Editing a nanobody against a TyeA domain protein

The target was the type III secretion system effector delivery regulator TyeA domain-containing protein from Gammaproteobacteria.

Target sequence: MAYGPSELTGAVIALLEKRWVGVAEVQALLEPLPLADVARQIHFFRELKRLYRLLPVEVFGDDEQRQNLLNACQMALDLAIEREEEQQHGLG

Starting nanobody, numbered sequentially along the chain: QWQLVESGGGLVQAGGSLRLSCTASGFTNNFIAAGWYRQTAGNEREWVAFILVNGKTAYADSVKGRFTISRDNAKNTVYLQMNSLKPEDTAVYYCATALLDDFDPNFYWGQGTPVTVSS

All structures and binding effects described here were predicted by computation, and none was measured.

The first mutant was F107L, at a CDR3 residue that rested against target L54. Predicted binding was essentially unchanged, so the starting design remained the incumbent. Leucine kept that contact, suggesting that it did not require an aromatic ring.

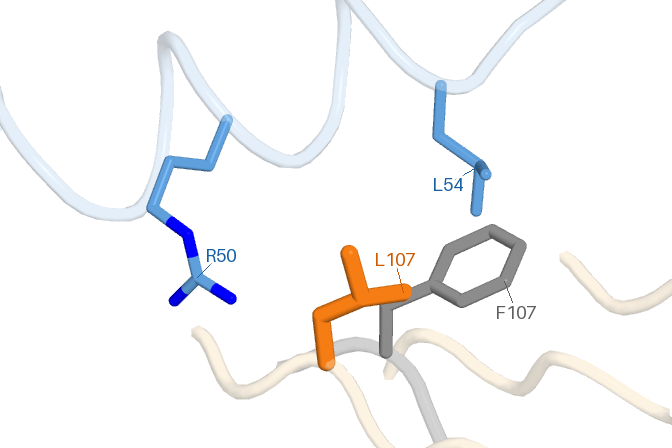
F107L near target R50 and L54, with the old side chain in gray, the new one in orange and target residues in blue. Here and below, any dashes link polar atoms that lie close in one sampled model; the text follows the consensus of the predictions, so the two can differ.

N30M/I32Y/F107Q altered residues that touched, respectively, target P5, I13 and L51, and L54. It ranked far lower, and no reliable binding arrangement emerged. Tyrosine may have crowded the interface, or glutamine may have suited L54 poorly, but the edits were not separated.

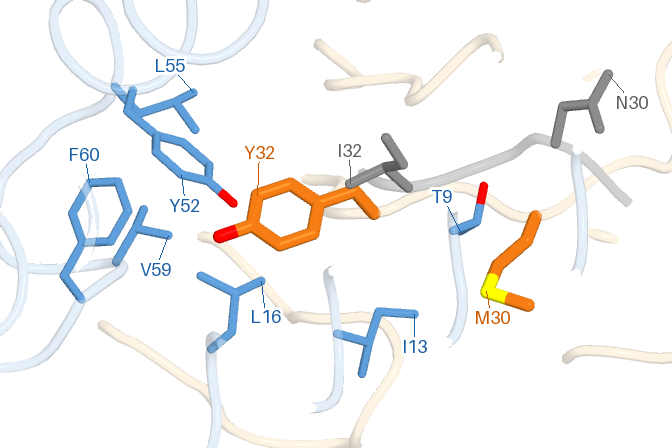
I32Y and N30M near target T9, I13, L16 and L55.

D104S replaced a CDR3 aspartate that grazed target H43. The mutant ranked about level and was not kept. Serine formed a hydrogen bond to H43, perhaps gaining little over bonding with water.

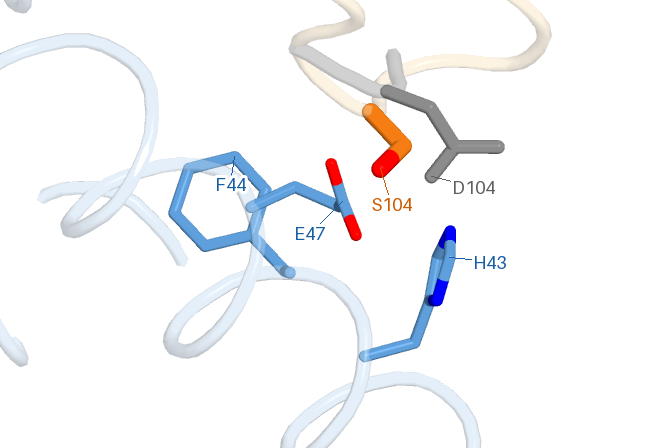
D104S beside target H43, F44 and E47.

N54S/L99Q/L100I edited an asparagine hydrogen-bonded to target E17, a leucine skimming L51, and another lying against L8 and T9. The modelled interaction got weaker. Binder S54 had no stable partner, Q99 stayed peripheral, and I100 met target L8 and V12, while binder F103 lost target G4 and P5. The missing E17 bond may have contributed, as may the polar replacement of binder L99.

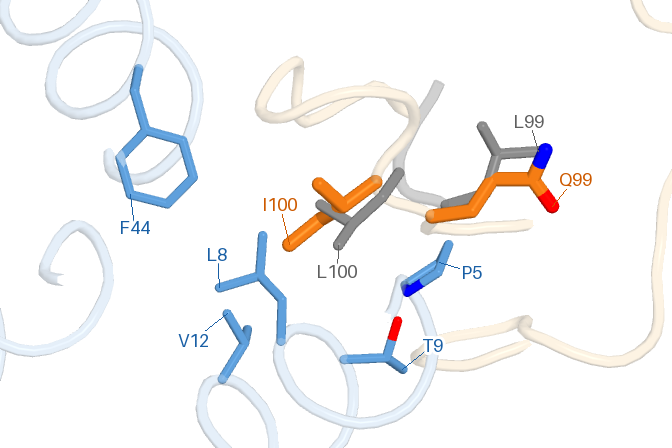
L100I and L99Q near target L8, T9 and V12.

In N29S/A58V/L100I, the old asparagine brushed target S6, the alanine brushed E58 and V59, and the leucine contacted L8 and T9. Predicted binding held about steady, and the incumbent stayed. Serine made no lasting contact, valine engaged target E58 and V59, and isoleucine reached L8, V12 and F44. Binder F103 again lost target G4 and P5, so neither that shift nor L100I seemed sufficient to explain the previous decline.

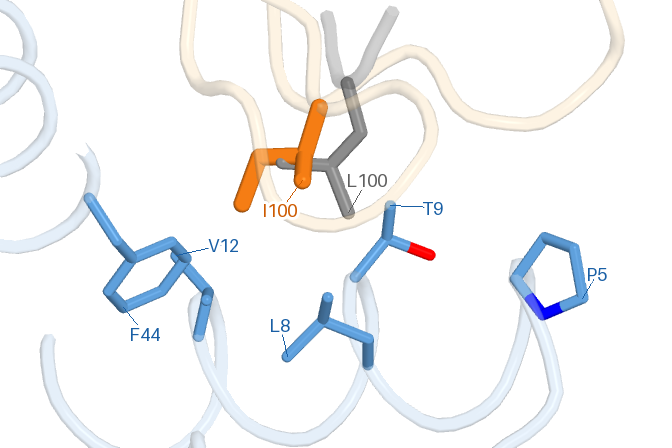
L100I among target L8, T9, V12 and F44.

N29S/L52K/D102G changed a CDR2 leucine lying on target V59, plus two residues at the fringes of target S6 and P5. Predicted binding improved, and this became the incumbent. Binder K52 formed a salt bridge with target E17, and binder F50 picked up V59. Binder K56 lost its hydrogen bond to the V59 backbone, and L100 left target T9. With binder S29 and G102 hardly involved, the new charge pair was the likeliest cause, though it was never tested alone.

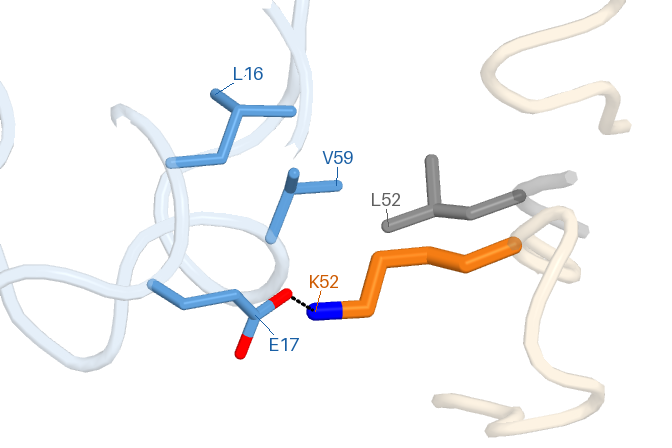
L52K near target L16, E17 and V59.

F103Q replaced a CDR3 ring nestled among target G4, P5, L8 and L33. Predicted binding was reduced. Glutamine retained only L8, although binder L100 regained target T9. A flexible polar side chain probably could not cover this largely nonpolar patch as phenylalanine had.

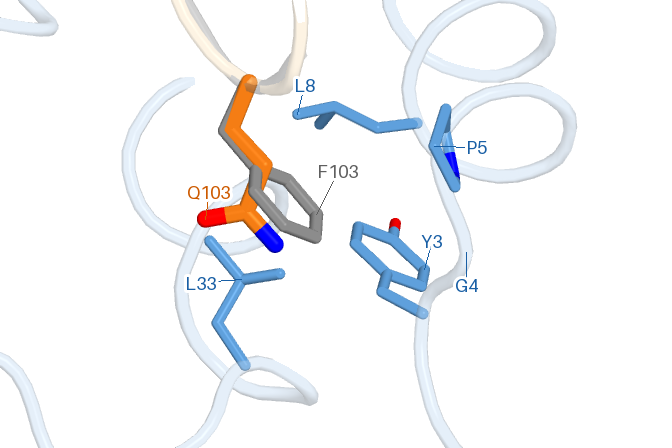
F103Q beside target G4, P5, L8 and L33.

K56R edited a CDR2 lysine that only just reached target E17. The ranking hardly moved, and the edit was set aside. Arginine made a salt bridge to E17, possibly adding little because binder K52 already paired with that charge.

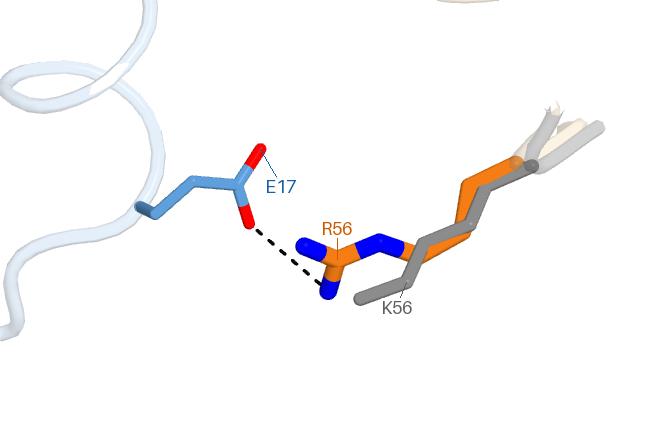
K56R beside target E17.

K52R/A58V/N106R changed the lysine bridging to target E17 and two residues lightly touching target E58 and L51. The modelled interaction was about as strong as before, leaving the incumbent in place. Binder R52 kept the bridge, leaned on target V59 and bonded to its backbone. Valine met target E58, while binder R106 remained marginal. The added contacts did not explain the flat result.

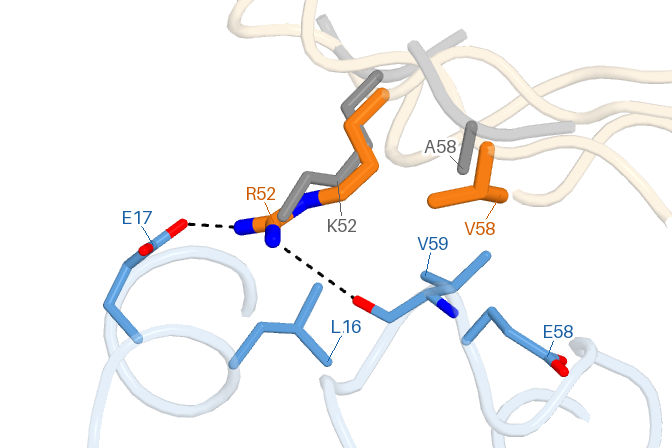
K52R and A58V near target E17, E58 and V59.

F31M/F50L/L100F replaced a phenylalanine skirting target T9 and I13, another covering L55, P56 and V59, and a leucine on L8. The combination was predicted to destabilize the complex. Methionine stayed peripheral, and binder F100 spread over target L8, T9, V12 and F44. However, binder L50 traded target L55 for E58, binder I32 lost target I13, and framework Y37 lost its hydrogen bond to the target L54 backbone. A poorer fit elsewhere may have outweighed the new ring's reach.

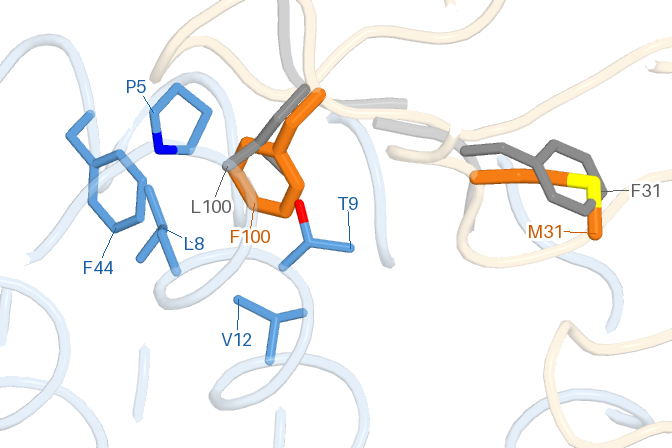
L100F and F31M near target L8, T9, V12 and F44.

N30D/L100K/F107P changed residues contacting target T9, L8 and L54, respectively. Predicted binding was sharply reduced, with no dependable model of the complex. Burying lysine's charge against target L8 could have been costly, and proline could have distorted CDR3.

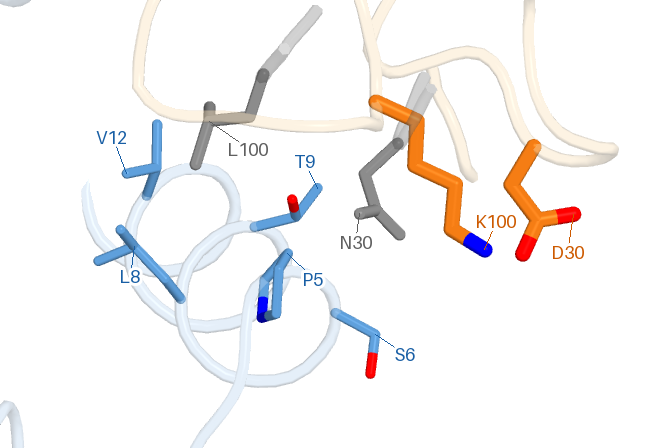
L100K and N30D laid onto the earlier design's pose, near target S6, L8 and T9.

N54S came next on its own, at an asparagine that now only grazed target E17. Predicted binding was effectively unchanged, and the edit was not retained. Serine found no steady partner. With binder K52 engaging E17, the asparagine was apparently dispensable.

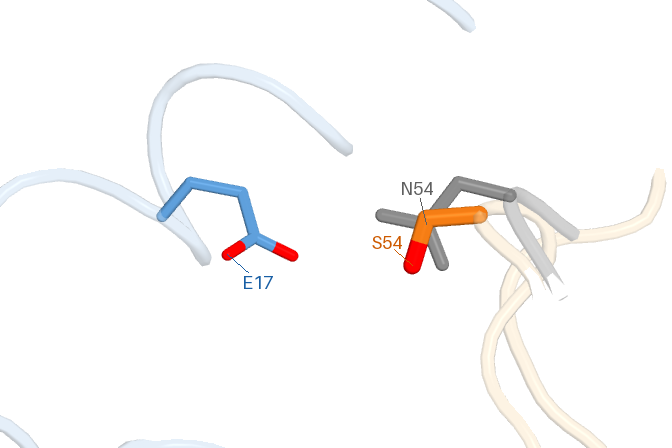
N54S beside target E17.

V53G removed a CDR2 side chain that pressed on target I13. The mutant ranked higher and became the incumbent. Glycine scarcely reached I13, but binder N54 settled against it, binder K56 lay against target E17, and binder I32 exchanged target I13 for V12. Binder P105 lost target L51. The extra room or backbone freedom of glycine may have let the loop seat better.

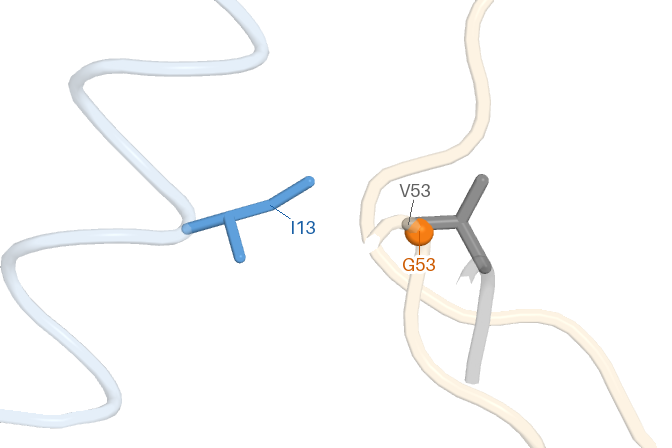
V53G beside target I13.

F31S/L100W/P105Y edited a ring at the edge of target T9 and I13, a leucine on L8 and T9, and a proline tucked against F44, E47 and L48. The modelled interaction got much weaker, and the nanobody could not be placed with confidence. The bulky aromatics may have overfilled the site, and losing proline may have loosened CDR3.

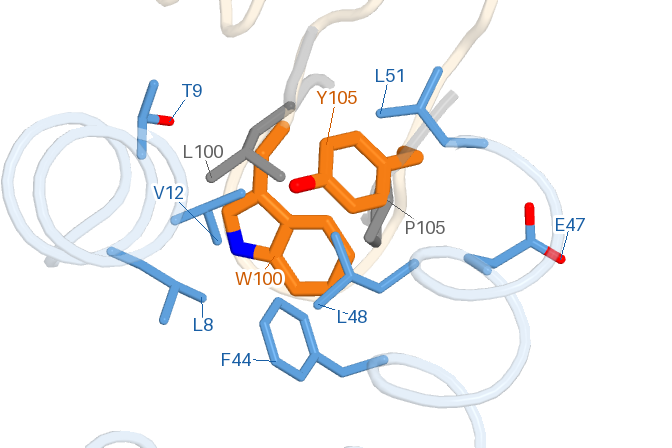
P105Y and L100W near target L8, V12, F44 and L48.

N54W replaced an asparagine that now touched target I13 and hydrogen-bonded to E17. It ranked alongside the incumbent and was not adopted. Tryptophan lay across target I13, A14 and E17 without the hydrogen bond, so broader packing may simply have offset that loss.

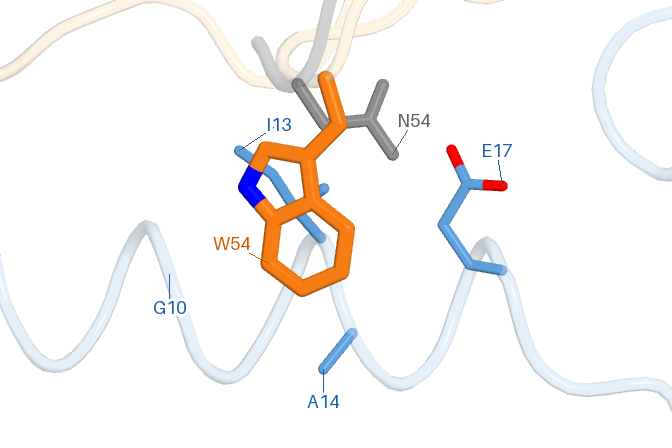
N54W near target I13, A14 and E17.

F50P/A58G/F103P changed the ring on target L55, P56 and V59, the alanine on E58, and the ring on G4, P5, L8 and L33. It was predicted to destabilize the complex severely and gave no trustworthy binding geometry. Removing both aromatic surfaces was a plausible cause, as was backbone strain from the prolines.

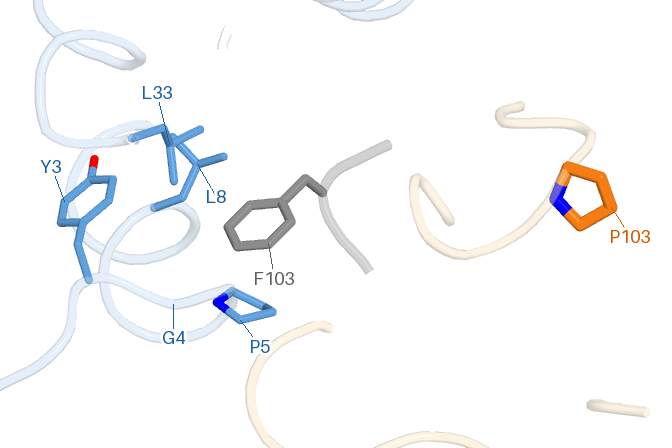
F103P laid onto the earlier design's pose, near target G4, P5, L8 and L33.

N30D/A33V/K56R edited an asparagine hydrogen-bonded to target S6, an alanine just reaching L55, and a lysine now salt-bridged to E17. The modelled interaction got stronger, and all three edits were kept. Binder V33 fitted against target L55 and V59, arginine preserved the bridge, and aspartate only brushed target T9. Binder F50 exchanged target L55 and P56 for E58, and framework Y37 lost its bond to target L54. Since K56R alone had been neutral earlier, valine's hydrophobic packing seemed the best explanation, though no mutant isolated it.

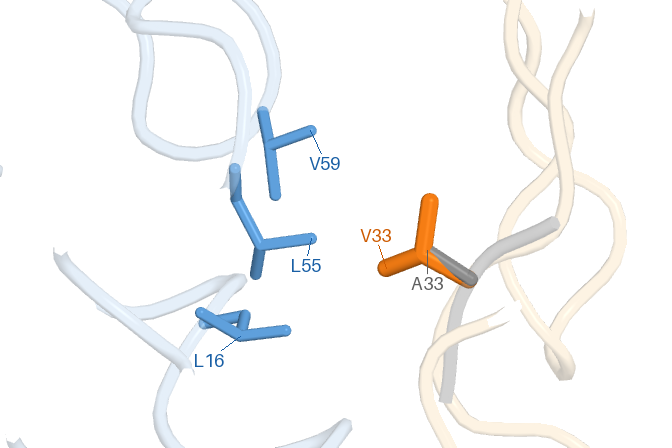
A33V near target L16, L55 and V59.

The best design therefore carried N29S/N30D/A33V/L52K/V53G/K56R/D102G. It ranked far higher than the start, with a confidently predicted interface.

Final sequence: QWQLVESGGGLVQAGGSLRLSCTASGFTSDFIVAGWYRQTAGNEREWVAFIKGNGRTAYADSVKGRFTISRDNAKNTVYLQMNSLKPEDTAVYYCATALLDGFDPNFYWGQGTPVTVSS

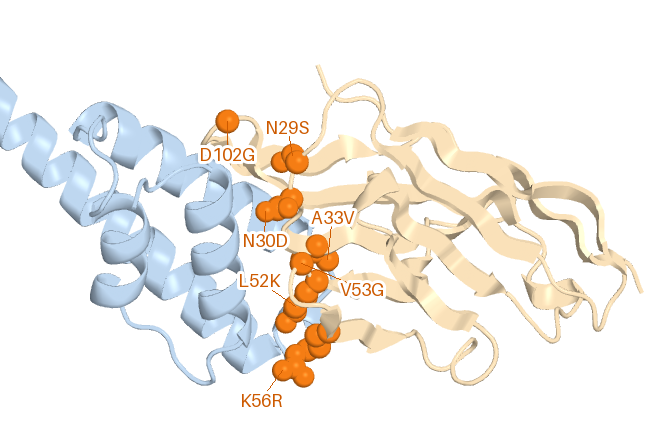
The whole final complex, with the target in pale blue, the binder in pale orange and side chains that differ from the start as orange spheres.

Against this target, the predictions favored closely fitted hydrophobic side chains, with positive charge beside target E17. In CDR3, that meant a medium aliphatic residue at 100 against target L8, phenylalanine at 103 over target G4, P5, L8 and L33, proline at 105 against target F44, E47 and L48, and phenylalanine or leucine at 107 on target L54. Binder I32, V33, W47, F50 and A98 extended this surface across target V12 and the stretch from L51 to V59. In CDR2, the predictions favored lysine or arginine at 52 and 56 and glycine at 53, while 54 tolerated both small and large replacements.

They disfavored glutamine at binder 103, along with combinations that put charge or aromatic bulk at 100, tyrosine at 32 or 105, or proline in place of the contacting phenylalanines. Extra contacts alone often left predicted binding unchanged.